# A nanobody series against a Brevibacterium winged helix protein

The starting design is a 120-residue nanobody (VHH) that sits across helices and adjoining loops of a winged helix DNA-binding domain-containing protein from Brevibacterium. All structures and binding outcomes here are computed, not measured.

Target sequence: MTAHALEQLSPLLSNPTRLALVAGLDGCVKSDFQTIKQQLSVTDSTLSKHIAALEKEGLVDVKKGFVGKKTKTTLSLSRKGREVFEAHMQGLKEIARMSFAEEE

Starting design: QGQLVESGGGLVQPGGSLRLSCADAGDNLYVIVQAWYRQAPGKERELVARIDFFGDIRYADFVKGRFTISRDNAKSTLYLQMNSLKPEDTAMYYCARLVLLRDVGLQTYWGQGTRVTVSA

Backbone model:
Amino acid sequence: MTAHALEQLSPLLSNPTRLALVAGLDGCVKSDFQTIKQQLSVTDSTLSKHIAALEKEGLVDVKKGFVGKKTKTTLSLSRKGREVFEAHMQGLKEIARMSFAEEE
Amino acid sequence: QGQLVESGGGLVQPGGSLRLSCADAGDNLYVIVQAWYRQAPGKERELVARIDFFGDIRYADFVKGRFTISRDNAKSTLYLQMNSLKPEDTAMYYCARLVLLRDVGLQTYWGQGTRVTVSA
């Protein structure tokens, strides 16, 4: 039981900030760097590192473009990202239902 | 490592109220479940209330609406508001956390407890 639930978890999503990032994208078609940065209350460099880690494993899609003269980075959750997120959340739900006495 | 510190216990008359707090001296843990347990002398430890990562709350049947569990994630603090206290609520009250640690797995932390005494 516990071993199965742990196997559903993603190491990448076991970071609270990356989980919050992905969860936010799951509810959206897309979002942008500045919006996500404000929602997570993190620095540019911290957010960039999390995005790079997620993109490297194919969990998010990143598109860079322009709005007027300003650069704009847009993010969306990939199909793989959605599948990984759903499995991760299912694993957490199974873990959350266990009593403490069963965790020895 | 996190260390849980309970406070708010004490002596109170039947019908009175207490608010228990549980602070985590550590931080940045991936907390899956937070709970209050109690143990009266000569009895087994029993669940009082729990709240999980998803915000789902469960109370033991004996609570019957008298207690309310809550948390402040920004302060890493768990609360138990105890109203309409009865002599049978006399026990040592413990907080507990089930935490997921990267590369270690699931870990359970228990506090040292805070005593609640309800007597006329």
């Amino acid at each position: 039981m516990t071993a199965h639930a742990l196997e559903q978890l993603s190491p990448l999503l076991s970071n609270p900030t990356r989980l919050a990032l992905v969860a936010g994208l799951d509810g959206c078609v897309k979002s942008d760097f500045q919006t996500i940065k404000q929602q997570l209350s993190v620095t540019d460099s911290t957010l960039s590192k999390h995005i790079a880690a997620l993109e490297k494993e194919g969990l998010v899609d990143v598109k860079k473009g322009f709005v007027g003269k300003k650069t704009k980075t847009t993010l969306s959750l990939s199909r793989k990202g959605r599948e990984v997120f759903e499995a991760h959340m299912q694993g957490l739900k199974e873990i959350a239902r266990m009593s403490f006495a069963e965790e020895e | 490592q996190g260390q849980l510190v309970e406070s708010g216990g004490g002596l109170v008359q039947p019908g009175g109220s207490l608010r228990l707090s549980c602070a985590d001296a550590g931080d940045n843990l991936y907390v899956i479940v937070q709970a209050w347990y109690r143990q009266a002398p000569g009895k087994e430890r029993e669940l009082v209330a729990r709240i999980d990562f998803f915000g789902d709350i469960r109370y033991a049947d004996f609570v019957k609406g008298r207690f309310t569990i809550s948390r402040d994630n920004a302060k890493s603090t768990l609360y138990l508001q105890m109203n309409s206290l009865k002599p049978e609520d006399t026990a040592m009250y413990y907080c507990a956390r089930l935490v997921l640690l990267r590369d270690v797995g699931l870990q359970t932390y228990w506090g040292q407890g805070t005593r609640v005494t309800v007597s006329a």

Numbering is sequential along each chain and follows no antibody scheme. The binder's Y30, I32, F53 and F54, from CDR1 and CDR2, cover a helical surface that includes target L19, L92 and A96, while CDR3 reaches target L6 and L9. Target F100 rests among binder V33, A35, Y37, A96, L98, T108 and W110, and binder R50 hydrogen-bonds to the nearby target backbone.

Each variant is made from the baseline, the best design up to that point.

## 1. Positions 107 and 108

This variant changes Q to A at position 107 and T to D at position 108, both in CDR3. Q107 has no lasting target contact, while T108 lies against target F100.

When these mutations enter the starting design, predicted binding improves, and the variant becomes the baseline. A107 makes no lasting contact either, and D108 still meets F100. One hydrogen bond from binder R50 moves from the backbone of target M98 to that of S99. These small shifts do not clearly explain the gain.

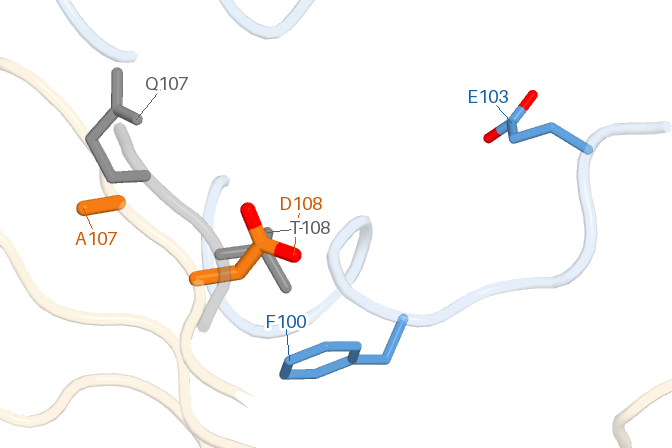
T to D at position 108 and Q to A at position 107 with target F100 and E103, showing old side chains in gray, new ones in orange and target residues in blue. Here and below, any dashes link polar atoms that lie close in one sampled model; some don't hold up in repeat predictions, and the text doesn't count them.

## 2. Positions 50 and 102

The mutations are R to L at position 50 in CDR2 and R to H at position 102 in CDR3. R50 hydrogen-bonds to the backbone of target A96 and S99, whereas R102 only grazes target P11 and S14.

If you make both changes, predicted binding drops sharply, so the baseline stands. No reliable complex emerges. Leucine's side chain cannot donate hydrogen bonds, making position 50 the likelier cause.

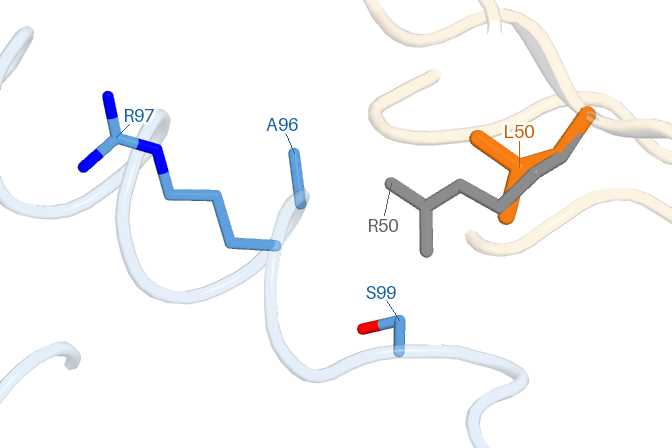
R to L at position 50, overlaid on the earlier pose, with target A96, R97 and S99.

## 3. Positions 53 and 58

CDR2 receives F to W at position 53 and R to H at position 58. F53 rests on target L92, and R58 brushes target R97.

Under these mutations, modelled binding is far worse, and neither is kept. The binder cannot be placed with confidence. Tryptophan may be too bulky beside L92, although its effect is not isolated.

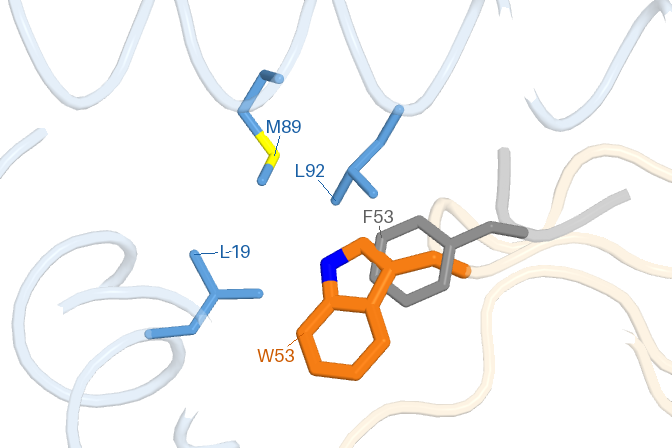
F to W at position 53, with target L19, M89 and L92.

## 4. Positions 30, 32 and 54

This variant combines Y to V at position 30, I to L at position 32 and F to T at position 54. Y30 touches target S14, P16, L19 and L92 and hydrogen-bonds to H88 and the L13 backbone. I32 meets target A96, and F54 covers target M89, L92 and K93.

The variant's predicted affinity is lower than the baseline's, and it is set aside. V30 touches only target P16, L32 meets target L92 and I95, and T54 retains only target K93. Binder F53 picks up target M89, K93 and A96, apparently without making up for the lost packing.

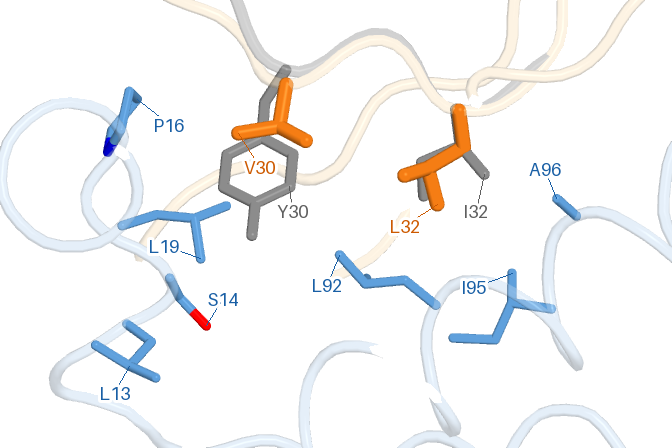
Y to V at position 30 and I to L at position 32, with target L13, S14, P16, L19, L92, I95 and A96.

## 5. Positions 32, 98 and 104

The changes are I to Y at position 32, L to V at position 98 and V to D at position 104. I32 contacts target A96, L98 target F100, and V104 target L9 and P11.

When all three enter the baseline, computed binding is greatly weakened, and they are dropped. No dependable pose remains. Crowding at 32, shorter reach at 98 or a charge on a nonpolar patch at 104 could each contribute.

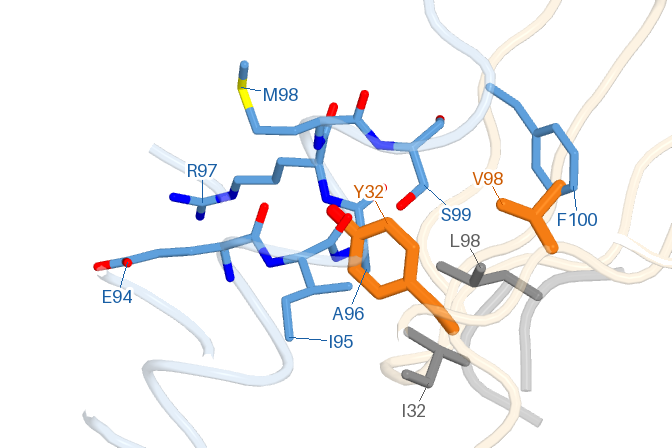
I to Y at position 32 and L to V at position 98, overlaid on the earlier pose, with target E94 through F100.

## 6. Position 30

Here Y to V at position 30 is made alone, removing the ring that spans target S14, P16, L19 and L92, along with its hydrogen bonds.

If you make this mutation, predicted binding goes up, and V30 joins the baseline. Valine sits on target P16 and L19. Binder L47 now reaches target A101, and the backbone of binder R102 hydrogen-bonds to target S14. The smaller residue may let the binder settle more favorably. The loss in variant 4 therefore points to position 32, position 54 or both.

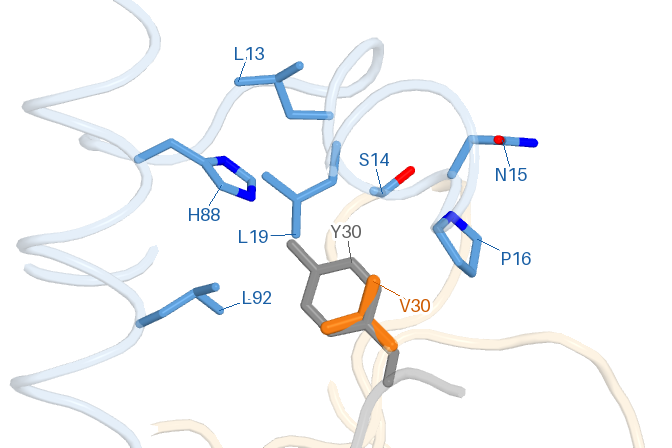
Y to V at position 30, with target L13 through P16, L19, H88 and L92.

## 7. Positions 53, 102 and 104

This variant carries F to M at position 53, R to P at position 102 and V to T at position 104. In the baseline, F53 touches target L19, the R102 backbone bonds to target S14, and V104 meets target L9 and P11.

Under these mutations, predicted binding is better, and all three are carried forward. M53 lies on target L92, while P102 and T104 preserve the earlier contacts. Proline may stiffen CDR3, and flexible methionine may fit the helix, but no single mutation can be credited.

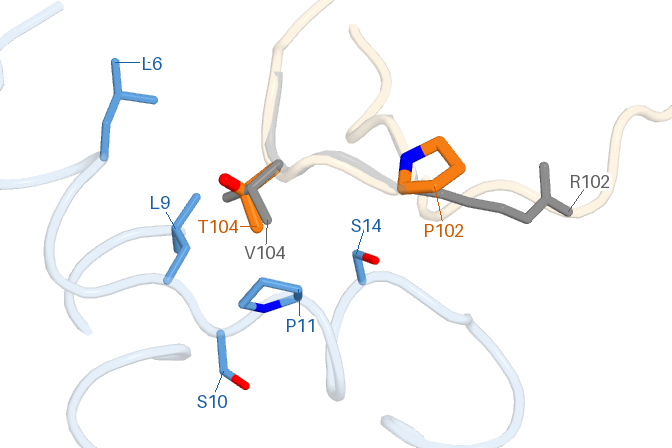
V to T at position 104 and R to P at position 102, with target L6, L9, S10, P11 and S14.

## 8. Position 54

The mutation is F to M at position 54, where the ring covers target M89, L92, K93 and A96.

The variant's computed affinity is far below the baseline's, so F54 stays. M54 holds only target K93, and the hydrogen bond from binder P102 to target S14 disappears, as do contacts with target M1 and A101. This helical face seems to need a broad ring more than hydrophobicity alone.

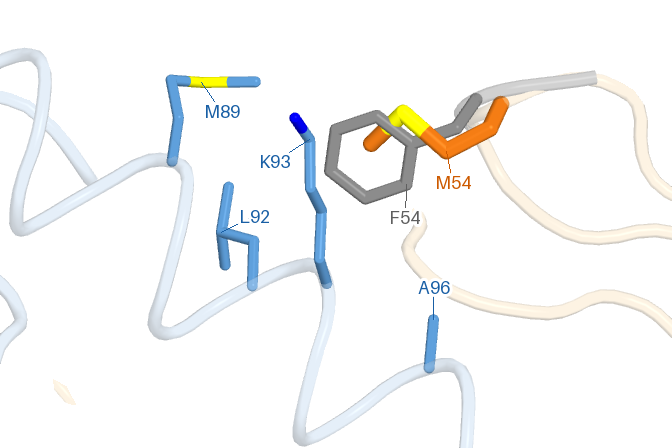
F to M at position 54, with target M89, L92, K93 and A96.

## 9. Positions 52, 96 and 106

The changes are D to G at position 52, A to S at position 96 and L to F at position 106. Binder D52 touches target A96, binder A96 touches target F100, and L106 meets target M1, L6 and I95.

When these are introduced, predicted binding weakens greatly, and none is retained. The model finds no convincing placement. A looser CDR2, a hydroxyl beside target F100 and added bulk at 106 are all possible causes.

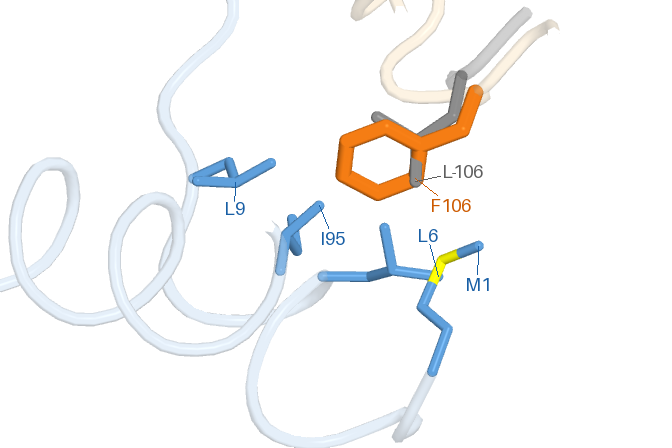
L to F at position 106, overlaid on the earlier pose, with target M1, L6, L9 and I95.

## 10. Position 106

L to T at position 106 shortens the CDR3 side chain lying against target M1, L6 and I95.

If you make this change, expected binding stays about the same, and the baseline keeps L106. T106 only skims target M1 and I95, suggesting that the leucine's packing contributes little.

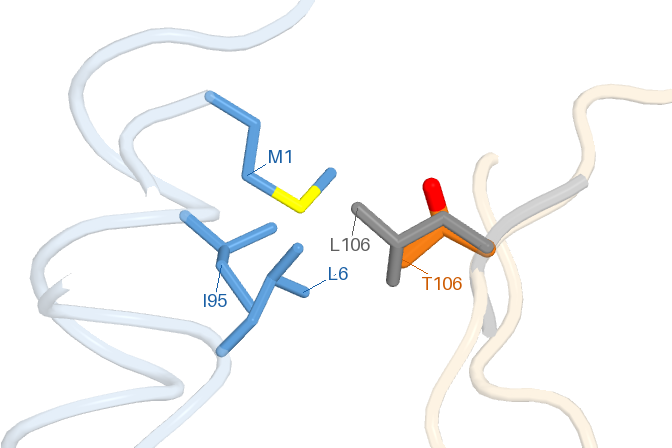
L to T at position 106, with target M1, L6 and I95.

## 11. Positions 29 and 33

CDR1 receives L to G at position 29 and V to I at position 33. L29 grazes target P16, while V33 sits against target A96 and F100.

Under this pair, modelled binding is far worse, and the baseline is unchanged. Both positions keep their contacts, but binder L47 loses target A101 and E102, and R50 loses its bond to target S99. Isoleucine may displace that target loop, or glycine may loosen CDR1.

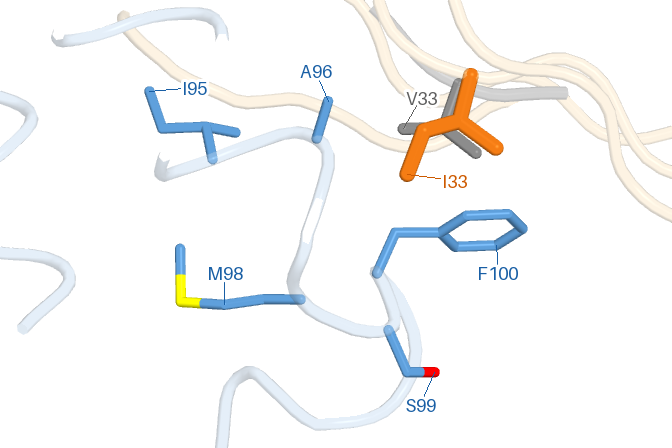
V to I at position 33, with target I95, A96, M98, S99 and F100.

## 12. Positions 32 and 96

This variant has I to Y at position 32 and A to Y at position 96. I32 nestles against target L92, I95 and A96, and binder A96 meets target F100.

Its predicted affinity is much lower than the baseline's, and it is discarded. No trustworthy pose is found. Either tyrosine could overfill a closely packed space.

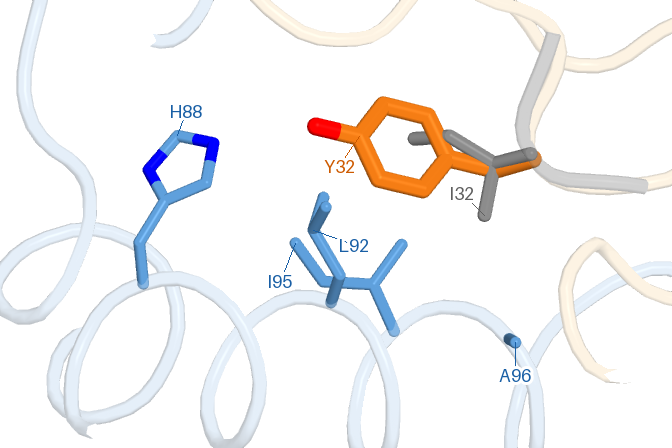
I to Y at position 32, overlaid on the earlier pose, with target H88, L92, I95 and A96.

## 13. Positions 30, 35 and 98

The mutations are V to Q at position 30, A to F at position 35 and L to D at position 98. V30 contacts target P16 and L19, while A35 and L98 both touch target F100.

When they enter the baseline, computed binding is severely weakened, so they are dropped. The bound arrangement is uncertain. Bulk and charge around F100 are plausible causes, as is a polar residue at 30.

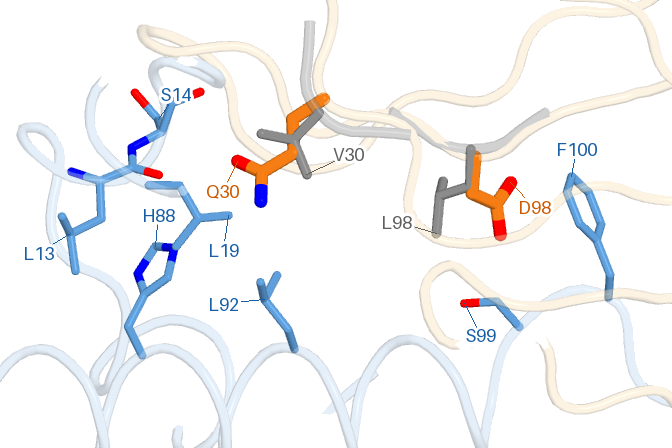
V to Q at position 30 and L to D at position 98, overlaid on the earlier pose, with target L13, S14, L19, H88, L92, S99 and F100.

## 14. Positions 50, 98 and 102

Here R to Y at position 50 accompanies L to V at position 98 and P to A at position 102. R50 bonds to the backbone of target A96 and S99 and, like L98, touches target F100. The P102 backbone bonds to target S14.

If you make these changes, predicted binding falls steeply, and the baseline stands. There is no reliable pose. Losing R50 is a suspect shared with variant 2, though neither variant isolates it.

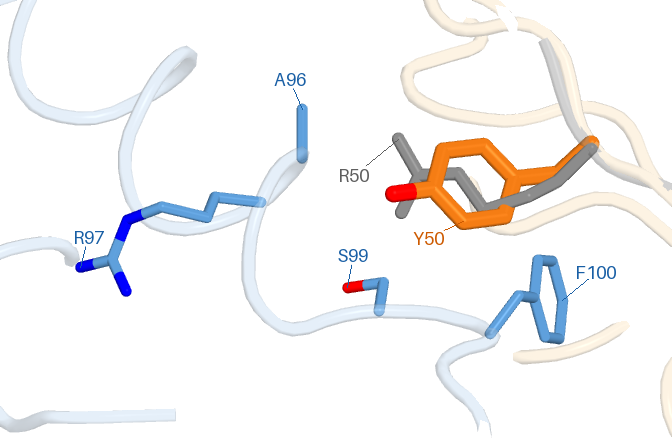
R to Y at position 50, overlaid on the earlier pose, with target A96, R97, S99 and F100.

## 15. Position 32

The sole mutation is I to F at position 32, which faces target L92, I95 and A96.

Under this mutation, predicted binding is far worse, and I32 remains. The binder no longer docks convincingly. Both residues are hydrophobic, so size or shape is probably responsible, consistent with the tyrosine variants here.

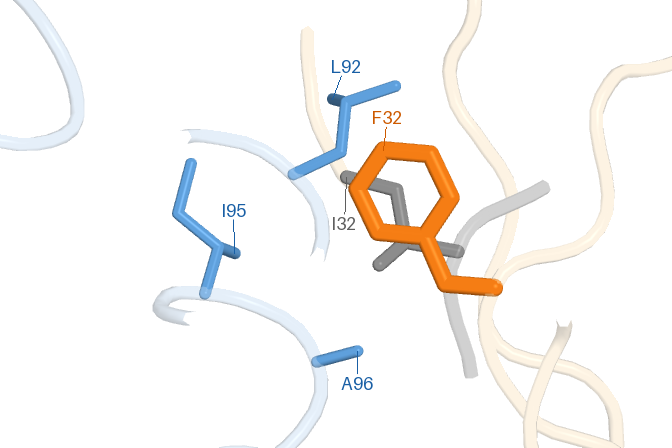
I to F at position 32, with target L92, I95 and A96.

## 16. Positions 32 and 102

This variant pairs I to M at position 32 with P to M at position 102. I32 touches target L92, I95 and A96, and the P102 backbone bonds to target S14.

Its modelled affinity is far lower than the baseline's, and it is not kept. M32 loses target A96, M102 trades the hydrogen bond for contact with target N15, and binder V30 loses target L19. Isoleucine's branching, proline's rigidity or both may matter.

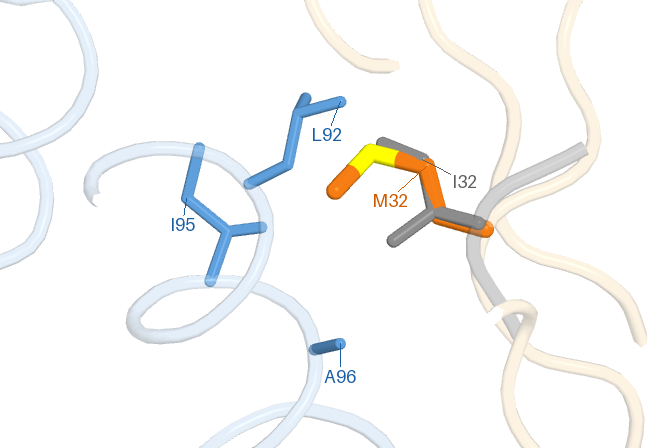
I to M at position 32, with target L92, I95 and A96.

## 17. Positions 30, 59 and 106

The changes are V to L at position 30, Y to W at position 59 and L to K at position 106. V30 meets target P16 and L19, Y59 in CDR2 brushes target E102, and L106 contacts target M1, L6 and I95.

When these are introduced, predicted binding weakens, and the baseline holds. L30 exchanges target P16 for L92, W59 has no lasting contact, and K106 only grazes target T2 and I95. Since threonine is tolerated at 106, lysine's charge or the shift at 30 seems a likelier cause than lost packing at 106.

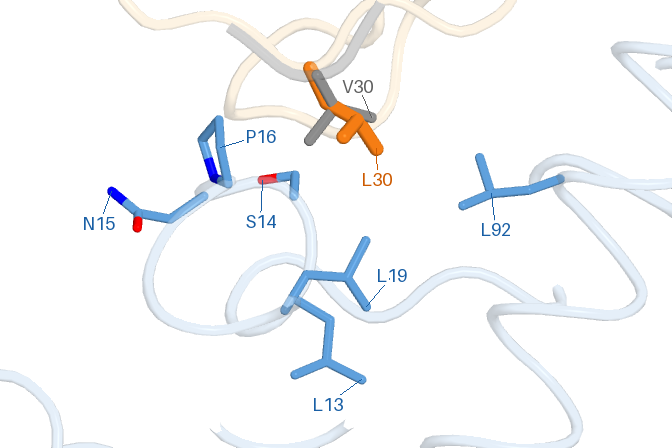
V to L at position 30, with target L13 through P16, L19 and L92.

## 18. Positions 33 and 101

The mutations are V to Y at position 33 and L to Q at position 101. V33 lies against target A96 and F100, while L101 in CDR3 skims target S14.

If you make both, computed binding drops sharply, and neither is adopted. Q101 still skims S14, but binder Y33, A35 and Y37 all lack contact with target F100. Tyrosine probably displaces that ring, and a new salt bridge from binder D56 to target R97 does not appear to compensate.

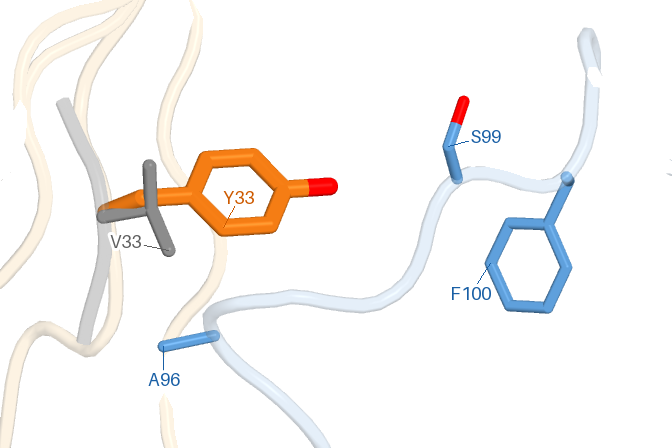
V to Y at position 33, with target A96, S99 and F100.

## The best design and what the target favors

Variant 7 ranks highest, with predicted binding far better than the starting design's. It differs from the start by carrying V30, M53, P102, T104, A107 and D108.

Final design: QGQLVESGGGLVQPGGSLRLSCADAGDNLVVIVQAWYRQAPGKERELVARIDMFGDIRYADFVKGRFTISRDNAKSTLYLQMNSLKPEDTAMYYCARLVLLPDTGLADYWGQGTRVTVSA

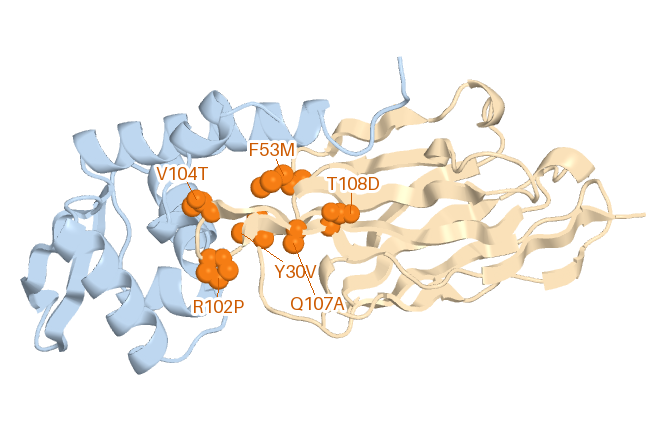
The whole final complex, with the target in pale blue, the binder in pale orange and side chains that differ from the start as orange spheres.

The predictions favor a snug, largely nonpolar pocket for target F100, formed by the binder's small V33, A35 and A96 together with Y37, L98 and W110. Beside it, they favor R50 bonding to the target backbone. Variants that add bulk or polarity at 33, 35, 96 or 98, or replace R50, fare much worse, though all carry other mutations too.

Single mutations give firmer evidence along the target's helices. There the predictions prefer compact valine to tyrosine at binder position 30, branched isoleucine to phenylalanine at 32, and a phenylalanine ring to methionine at 54. M53, P102 and T104 are favored as a group, as are A107 and D108, while position 106 tolerates threonine. The clearest changes to avoid, as modelled, are placing an aromatic residue at 32, removing the ring at 54 and crowding the pocket that receives target F100.